# A nanobody against VacJ, swap by swap

The surface this nanobody covers on VacJ, a protein from Marinilabiliales, is a patch of helices and loops where aromatic side chains sit beside acidic ones. The binder reaches it mainly through its long CDR3 loop.

Target: MLNTINRDALIIIPKQPLLDWVNYIYPEAPVTMESLGKHDHGNVYLIPETDHPDDALNYLRKNMELYFETELFDWCTDDKLWPKPLTWELFERWFDYSIQSVVVDMAKGPIMKDEY

Starting nanobody: QVQLQESGGGLVQAGGSLRLSCAASGSTSSIKITGWYRQAPGKEREFVAGIDFSGRIKYADSVKGRFTISRDNAKNTVYLQMNSLKPEDTAVYYCAVTLGSRLLELPGSPKVMDYWGQGTQVTVSS

Predicted complex (target, then binder):
């Protein structure tokens, strides 16, 4: 019996424009889409489940700045270097994303969250 | 606020071994990547090894096979085991951390690091 959870999975993957920005800031150690490409190249966010795919997209659009900032922080912790303003148009140029409504927890035991 | 304290440096003959430690205190749960850097006199600080929160590891080519980075989460300490030491390994070794989770993709740039230790001298005599 599969154990689904009451979350959708939002997957965010960098596109070339994000890497161009990173390489501009840190030119001595360039990254490429190929260097990201094998495994573990995107973040997965568990977000509240929704009844309809349009609701999931609306959730992302409404909360886009949070996810954009989280992604930027992963690459550059100095927010003075971040692009401004953070808009939906810019988000879509810098990232691919996917929202999956069926998320199955195949592990035994509860999900644990680290809080620091 | 993260504070870092290196230890374990010293004088060793070529071919010998040393183990460096980097003990972290403060907001240590925020640390995503710990790295070791080194700086020889008259040279720029260079990347040696790094380990991220998920256990991925990278080494500079010059130390692969000789140095091993490891982590003890219970002690908030990252280690650098240095074997088969050569005179060119002589440098001040620095521990550094960043809160950015993707920055192991950028080994070699000290600009990515948020907090630095004071450094520990390693001298390898011939």
């Amino acid at each position: 019996m599969l154990n689904t959870i009451n979350r959708d999975a939002l997957i965010i993957i960098p596109k070339q424009p994000l890497l161009d920005w990173v390489n501009y800031i840190y030119p001595e150690a360039p990254v490429t889409m190929e260097s990201l490409g094998k495994h573990d190249h995107g973040n997965v966010y568990l977000i509240p489940e929704t009844d309809h795919p349009d609701d999931a997209l609306n959730y992302l659009r409404k909360n886009m700045e949070l996810y954009f900032e989280t992604e930027l922080f992963d690459w550059c912790t100095d927010d003075k270097l971040w692009p401004k303003p953070l808009t939906w148009e810019l988000f879509e140029r810098w990232f691919d994303y996917s929202i999956q409504s069926v998320v199955v927890d195949m592990a035994k035991g509860p999900i644990m969250k680290d809080e620091y | 606020q993260v504070q870092l304290q290196e230890s374990g440096g010293g004088l060793v003959q070529a071919g010998g071994s040393l183990r460096l430690s980097c003990a972290a205190s403060g907001s240590t749960s925020s640390i995503k990547i710990t790295g070791w850097y080194r700086q020889a006199p008259g040279k720029e600080r260079e990347f040696v090894a790094g380990i991220d929160f998920s256990g991925r590891i990278k080494y500079a080519d010059s130390v692969k096979g000789r140095f091993t980075i490891s982590r003890d989460n219970a002690k908030n300490t990252v280690y650098l085991q240095m074997n088969s030491l050569k005179p060119e390994d002589t440098a001040v070794y620095y521990c550094a951390v960043t809160l950015g989770s993707r920055l192991l993709e950028l080994p070699g740039s000290p600009k990515v690091m948020d907090y630095w230790g004071q450094g520990t001298q390693v001298t390898v005599s011939s």

Structures and changes in binding here are all predictions, and none has been measured. Numbering runs sequentially along each chain, with no antibody scheme. Every swap is made in the binder, on the baseline, meaning the best design so far.

1. S101→I/E105→D changes a serine that hydrogen-bonds to target D74 through both side chain and backbone, and a glutamate lying against target W75. The design ranks far lower, with no reliable placement on VacJ. Branched isoleucine may crowd the backbone bond, or aspartate may be too short for W75.

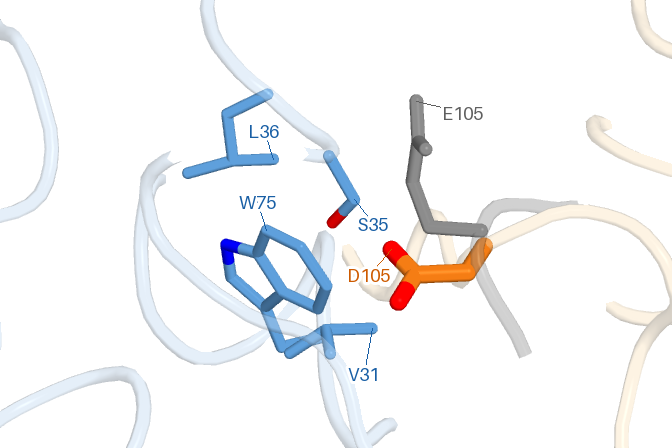
E105→D, overlaid on the baseline pose near target L36 and W75, with the old side chain gray, the new one orange and the target blue. In every panel, a dashed line is a polar contact in that particular model; the text counts only contacts that most of the models share.

2. L99→I/S101→R/S109→I replaces a leucine resting on target F73, the serine bonded to D74, and a serine grazing target Y26 and E28. It ranks lower, and its position is uncertain. Any of the three swaps could be responsible.

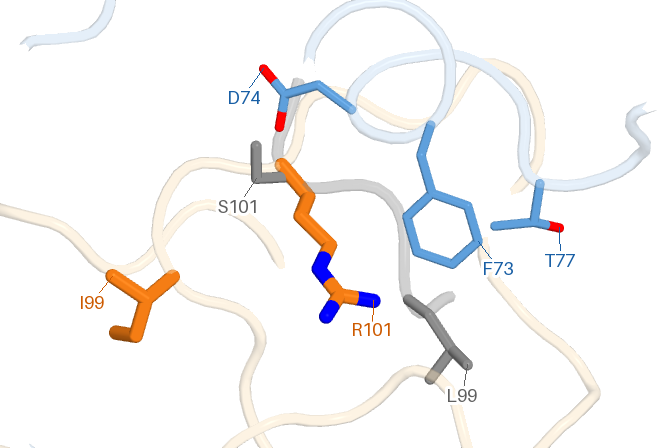
S101→R and L99→I beside target F73, D74 and T77.

3. S101→K/L106→R puts positive charges at the D74 contact and in place of a leucine nestled against target V22, Y26 and V31. The ranking is about level. K101 keeps the backbone bond and reaches target N43, while R106 hydrogen-bonds to target N23 and the backbone of Y26 and A29. Binder E105 loses W75, so gains and losses may cancel.

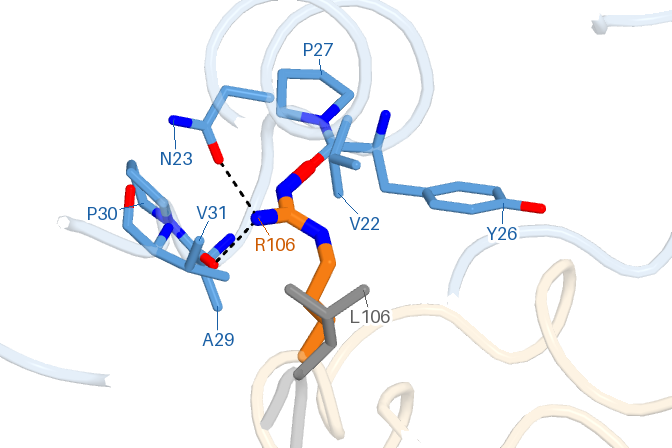
L106→R among target N23, Y26, A29 and V31.

4. L99→H/S101→R alters the binder's contacts with target F73 and D74. Again the rank hardly moves. The pose shifts: R101 keeps the backbone bond and forms a salt bridge with D74, H99 finds no lasting partner, and binder L106 leaves target V31. The charge pair may compensate for lost hydrophobic contact.

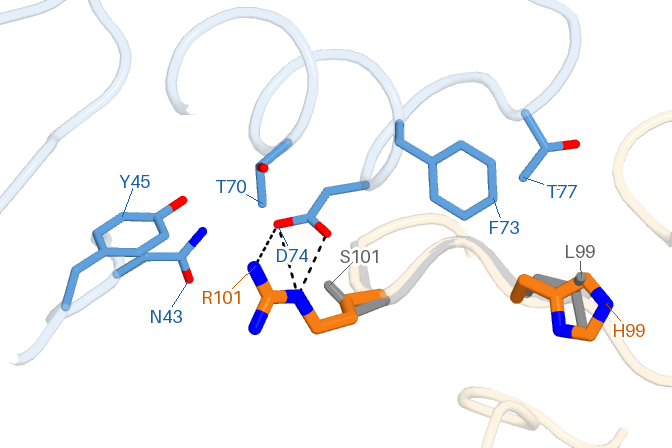
S101→R and L99→H near target F73 and D74.

5. R56→T/R102→Y/L106→Q removes a CDR2 arginine skimming target D40, an arginine lying on target D74 and W75 with a backbone bond to D74, and the leucine by target Y26. This design ranks much lower and has no dependable pose. Losing two positive charges near acidic residues is one plausible cause.

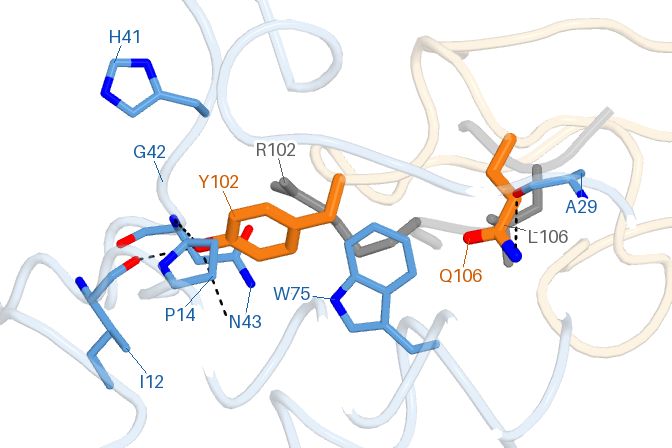
R102→Y and L106→Q with target A29, N43 and W75.

6. S29→I/L103→N/K111→D edits a CDR1 serine brushing target Y116, a leucine against target W75 and a lysine against target Y26. The rank falls steeply, and the binder cannot be placed with confidence. Short polar side chains probably cover those rings poorly, and D111 brings negative charge toward target E28.

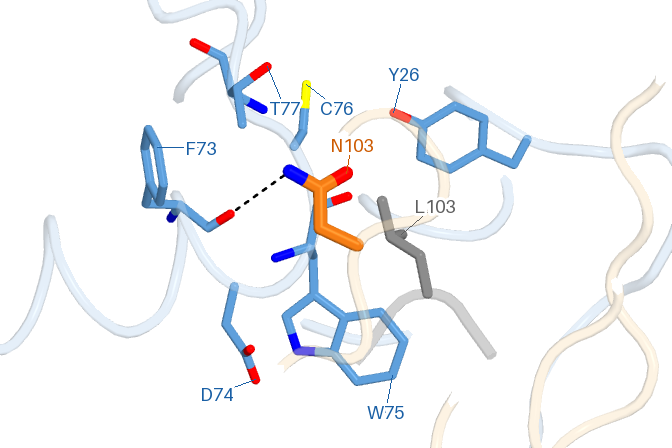
L103→N near target Y26 and W75.

7. L99→I, alone, rearranges the side chain that touches target F73. It ranks far lower, with no trustworthy pose. Since histidine was tolerated alongside R101, the likely problem is shape: isoleucine branches right beside the backbone, whereas leucine and histidine do not. This swap may also explain design 2.

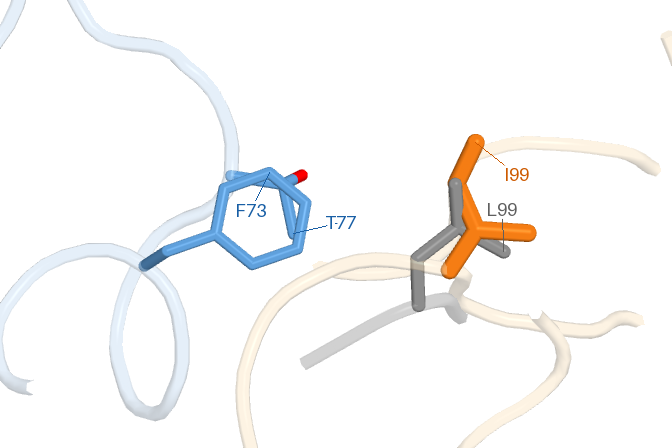
L99→I, overlaid on the baseline pose beside target F73 and T77.

8. S29→L enlarges the serine that just reaches target Y116. The rank is essentially unchanged. Leucine does settle against the tyrosine, but this peripheral contact seems to add little, and the starting nanobody remains the baseline.

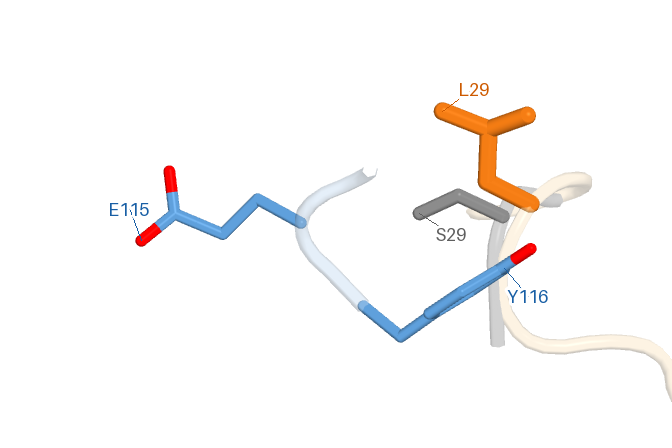
S29→L next to target E115 and Y116.

9. G100→S adds a side chain where glycine lightly touches target F73, D74 and T77. The design ranks lower, and its docking becomes uncertain. A hydroxyl may be hard to accommodate so close to the target without a good hydrogen-bond partner.

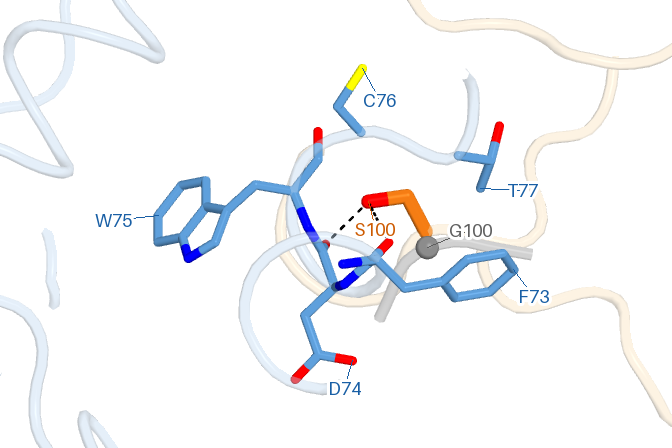
G100→S beside the target stretch from F73 to T77.

10. L103→Y/D114→E enlarges the leucine on target W75 and lengthens an aspartate hydrogen-bonded to target T77. The pair ranks far lower, without a convincing pose. Tyrosine may be too bulky, or glutamate may overshoot the threonine.

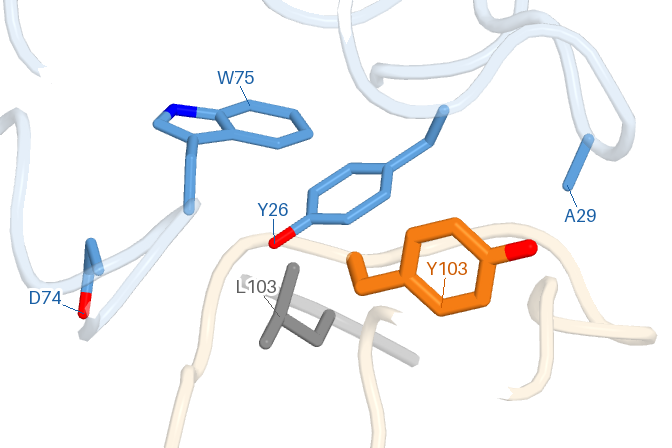
L103→Y near target Y26, D74 and W75.

11. G100→A/E105→Y changes the glycine near target F73, D74 and T77, and the glutamate on W75. This one ranks higher and becomes the baseline. A100 fits against D74 and W75, while Y105 leans on target L36 and hydrogen-bonds to its backbone. Binder R102 gains bonds to target N43 and the D40 backbone, and binder K111 forms a salt bridge with target E28, though binder L106 loses target V22. A methyl may fill a small gap where serine's hydroxyl is unwelcome, but tyrosine could equally be driving the gain.

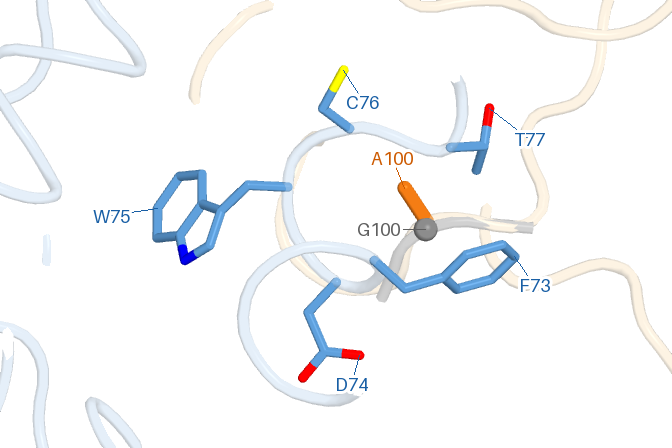
G100→A against the target stretch from F73 to T77.

12. A100→E/D114→N puts an acid in place of the alanine on target D74 and W75, and neutralizes the partner of target T77. The result ranks much lower and lacks a settled pose. Glutamate would probably be both cramped and repelled by D74, though N114 may contribute.

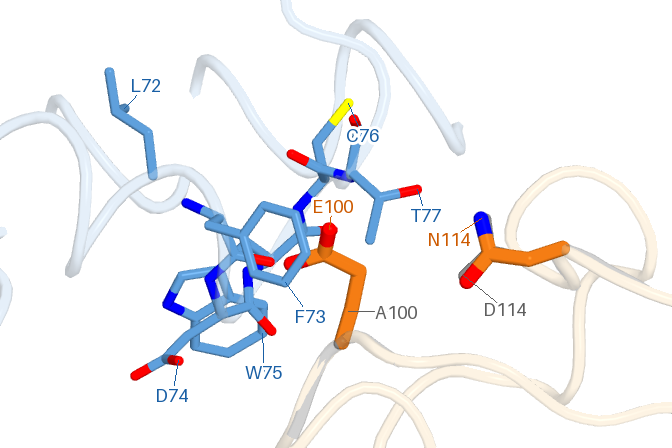
A100→E and D114→N, overlaid on the baseline pose near target D74, W75 and T77.

13. S29→R/A100→S/L103→Y changes a serine now grazing target E115, plus the alanine and leucine that touch target W75. It ranks far lower, with no reliable placement. Serine at 100 already did harm alone, and tyrosine at 103 appeared in another losing design, so both are suspects.

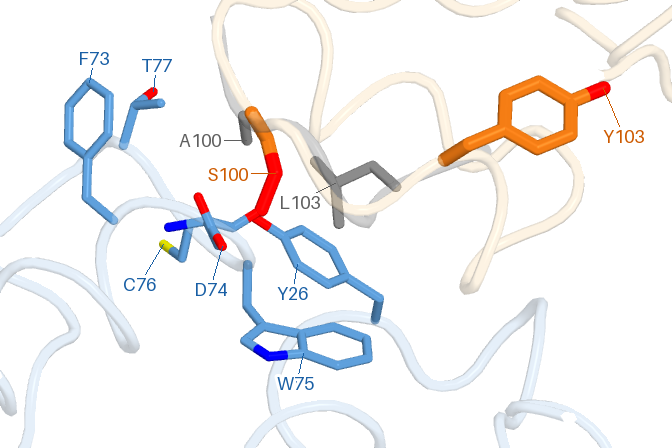
A100→S and L103→Y around target D74 and W75.

14. S54→K/S101→A/S109→V covers a CDR2 serine with no regular partner, the serine bonded to target D74 and the serine skimming target E28. The trio ranks higher and is carried forward. A101 keeps the backbone bond, suggesting that the hydroxyl is dispensable. V109 rests against E28, and binder K111 trades its E28 salt bridge for a hydrogen bond to the backbone of target I25. K54 makes no lasting contact, although its charge may suit this acidic target. The credit cannot be divided.

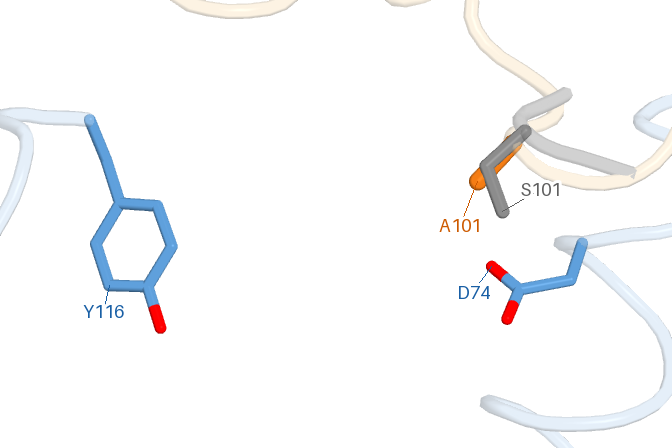
S101→A with target D74 and Y116.

15. A100→M/R102→M replaces the alanine on target D74 and W75, and an arginine that touches both while also bonding to target N43 and the backbone of D40 and G42. The design ranks far lower and cannot be confidently docked. Methionine is probably too large at 100, and at 102 it cannot reproduce arginine's side-chain hydrogen bonds.

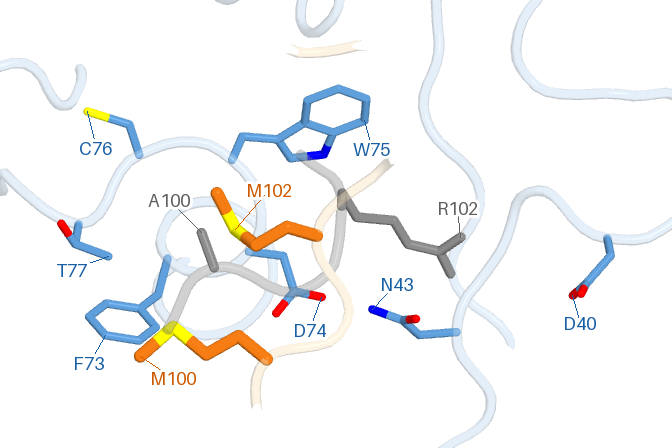
R102→M and A100→M near target D40, N43, D74 and W75.

16. P107→I swaps a CDR3 proline that has no consistent contact with VacJ. It ranks higher, making this the new baseline. Isoleucine has no consistent contact either, so the interface offers no explanation. Removing proline's backbone constraint may help the loop settle.

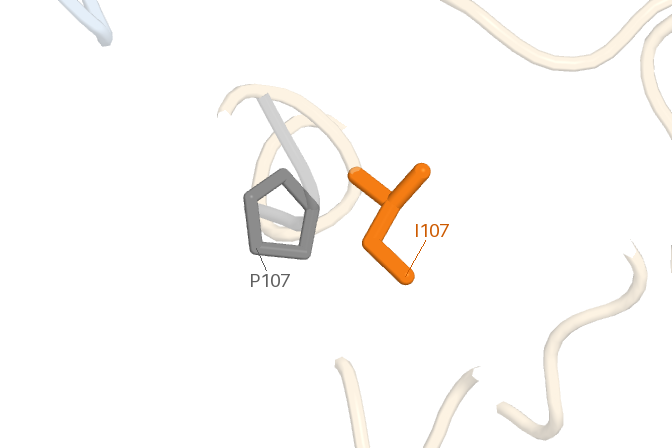
P107→I, with no target residue close enough to draw.

17. S29→W/R102→T changes the serine now resting on target Y116 and the arginine bonded to target D40, G42 and N43. The ranking is far lower. W29 still touches Y116, binder Y105 regains a lapsed contact with target L36, and T102 holds on to target D74 and W75. The bonds to D40, G42 and N43 vanish, however. That loss is the likelier cause, although the tryptophan is not tested alone.

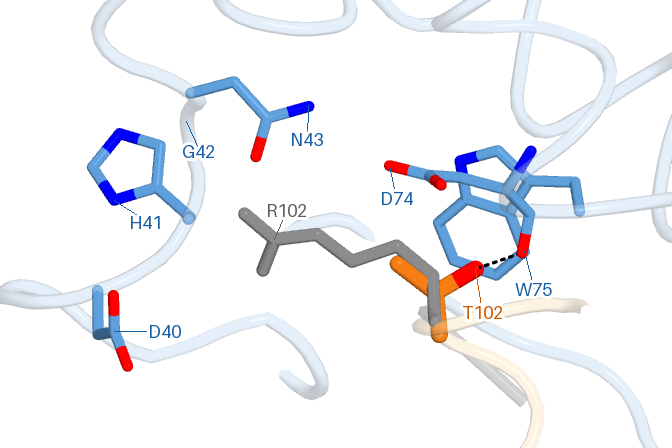
R102→T with target D40, G42, N43, D74 and W75.

Design 16 is the best overall. It carries S54→K/G100→A/S101→A/E105→Y/P107→I/S109→V, ranks far higher than the start, and has a confidently predicted interface.

Final nanobody: QVQLQESGGGLVQAGGSLRLSCAASGSTSSIKITGWYRQAPGKEREFVAGIDFKGRIKYADSVKGRFTISRDNAKNTVYLQMNSLKPEDTAVYYCAVTLAARLLYLIGVPKVMDYWGQGTQVTVSS

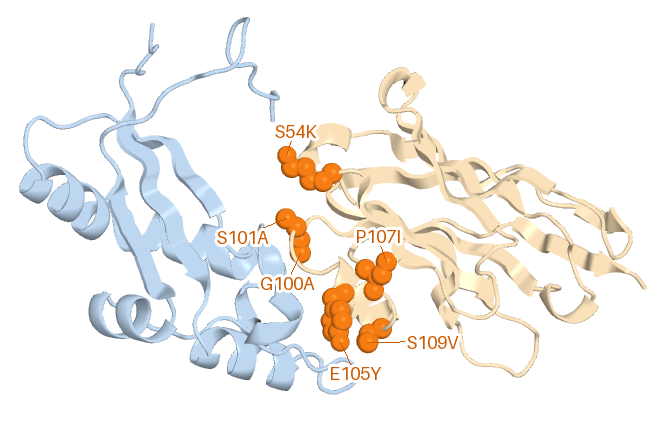
The final complex, with the target pale blue, the binder pale orange and the changed side chains as orange spheres.

The predictions favor a CDR3 that hugs the target from F73 to T77. Binder leucines at 99 and 103 cover F73 and W75, a small alanine fits at 100, and D114 hydrogen-bonds to T77. The backbones of binder 101 and 102 bond to target D74. Several side chains are tolerated at 101, while 102 appears to need arginine to reach target D40, G42 and N43. Binder R56 adds a salt bridge to D40.

Around target Y26, the favored design offers hydrophobic contact from binder L106, V112 and the long stem of K111, with V109 against target E28. Isoleucine is preferred to proline at 107, for reasons the contacts leave open.

The clearest things to avoid are isoleucine at 99 and serine at 100, each unfavorable on its own. Larger residues at 100 and replacements at 102, 103, 111 or 114 also fare badly in the predictions, though only in combinations that leave the individual blame uncertain.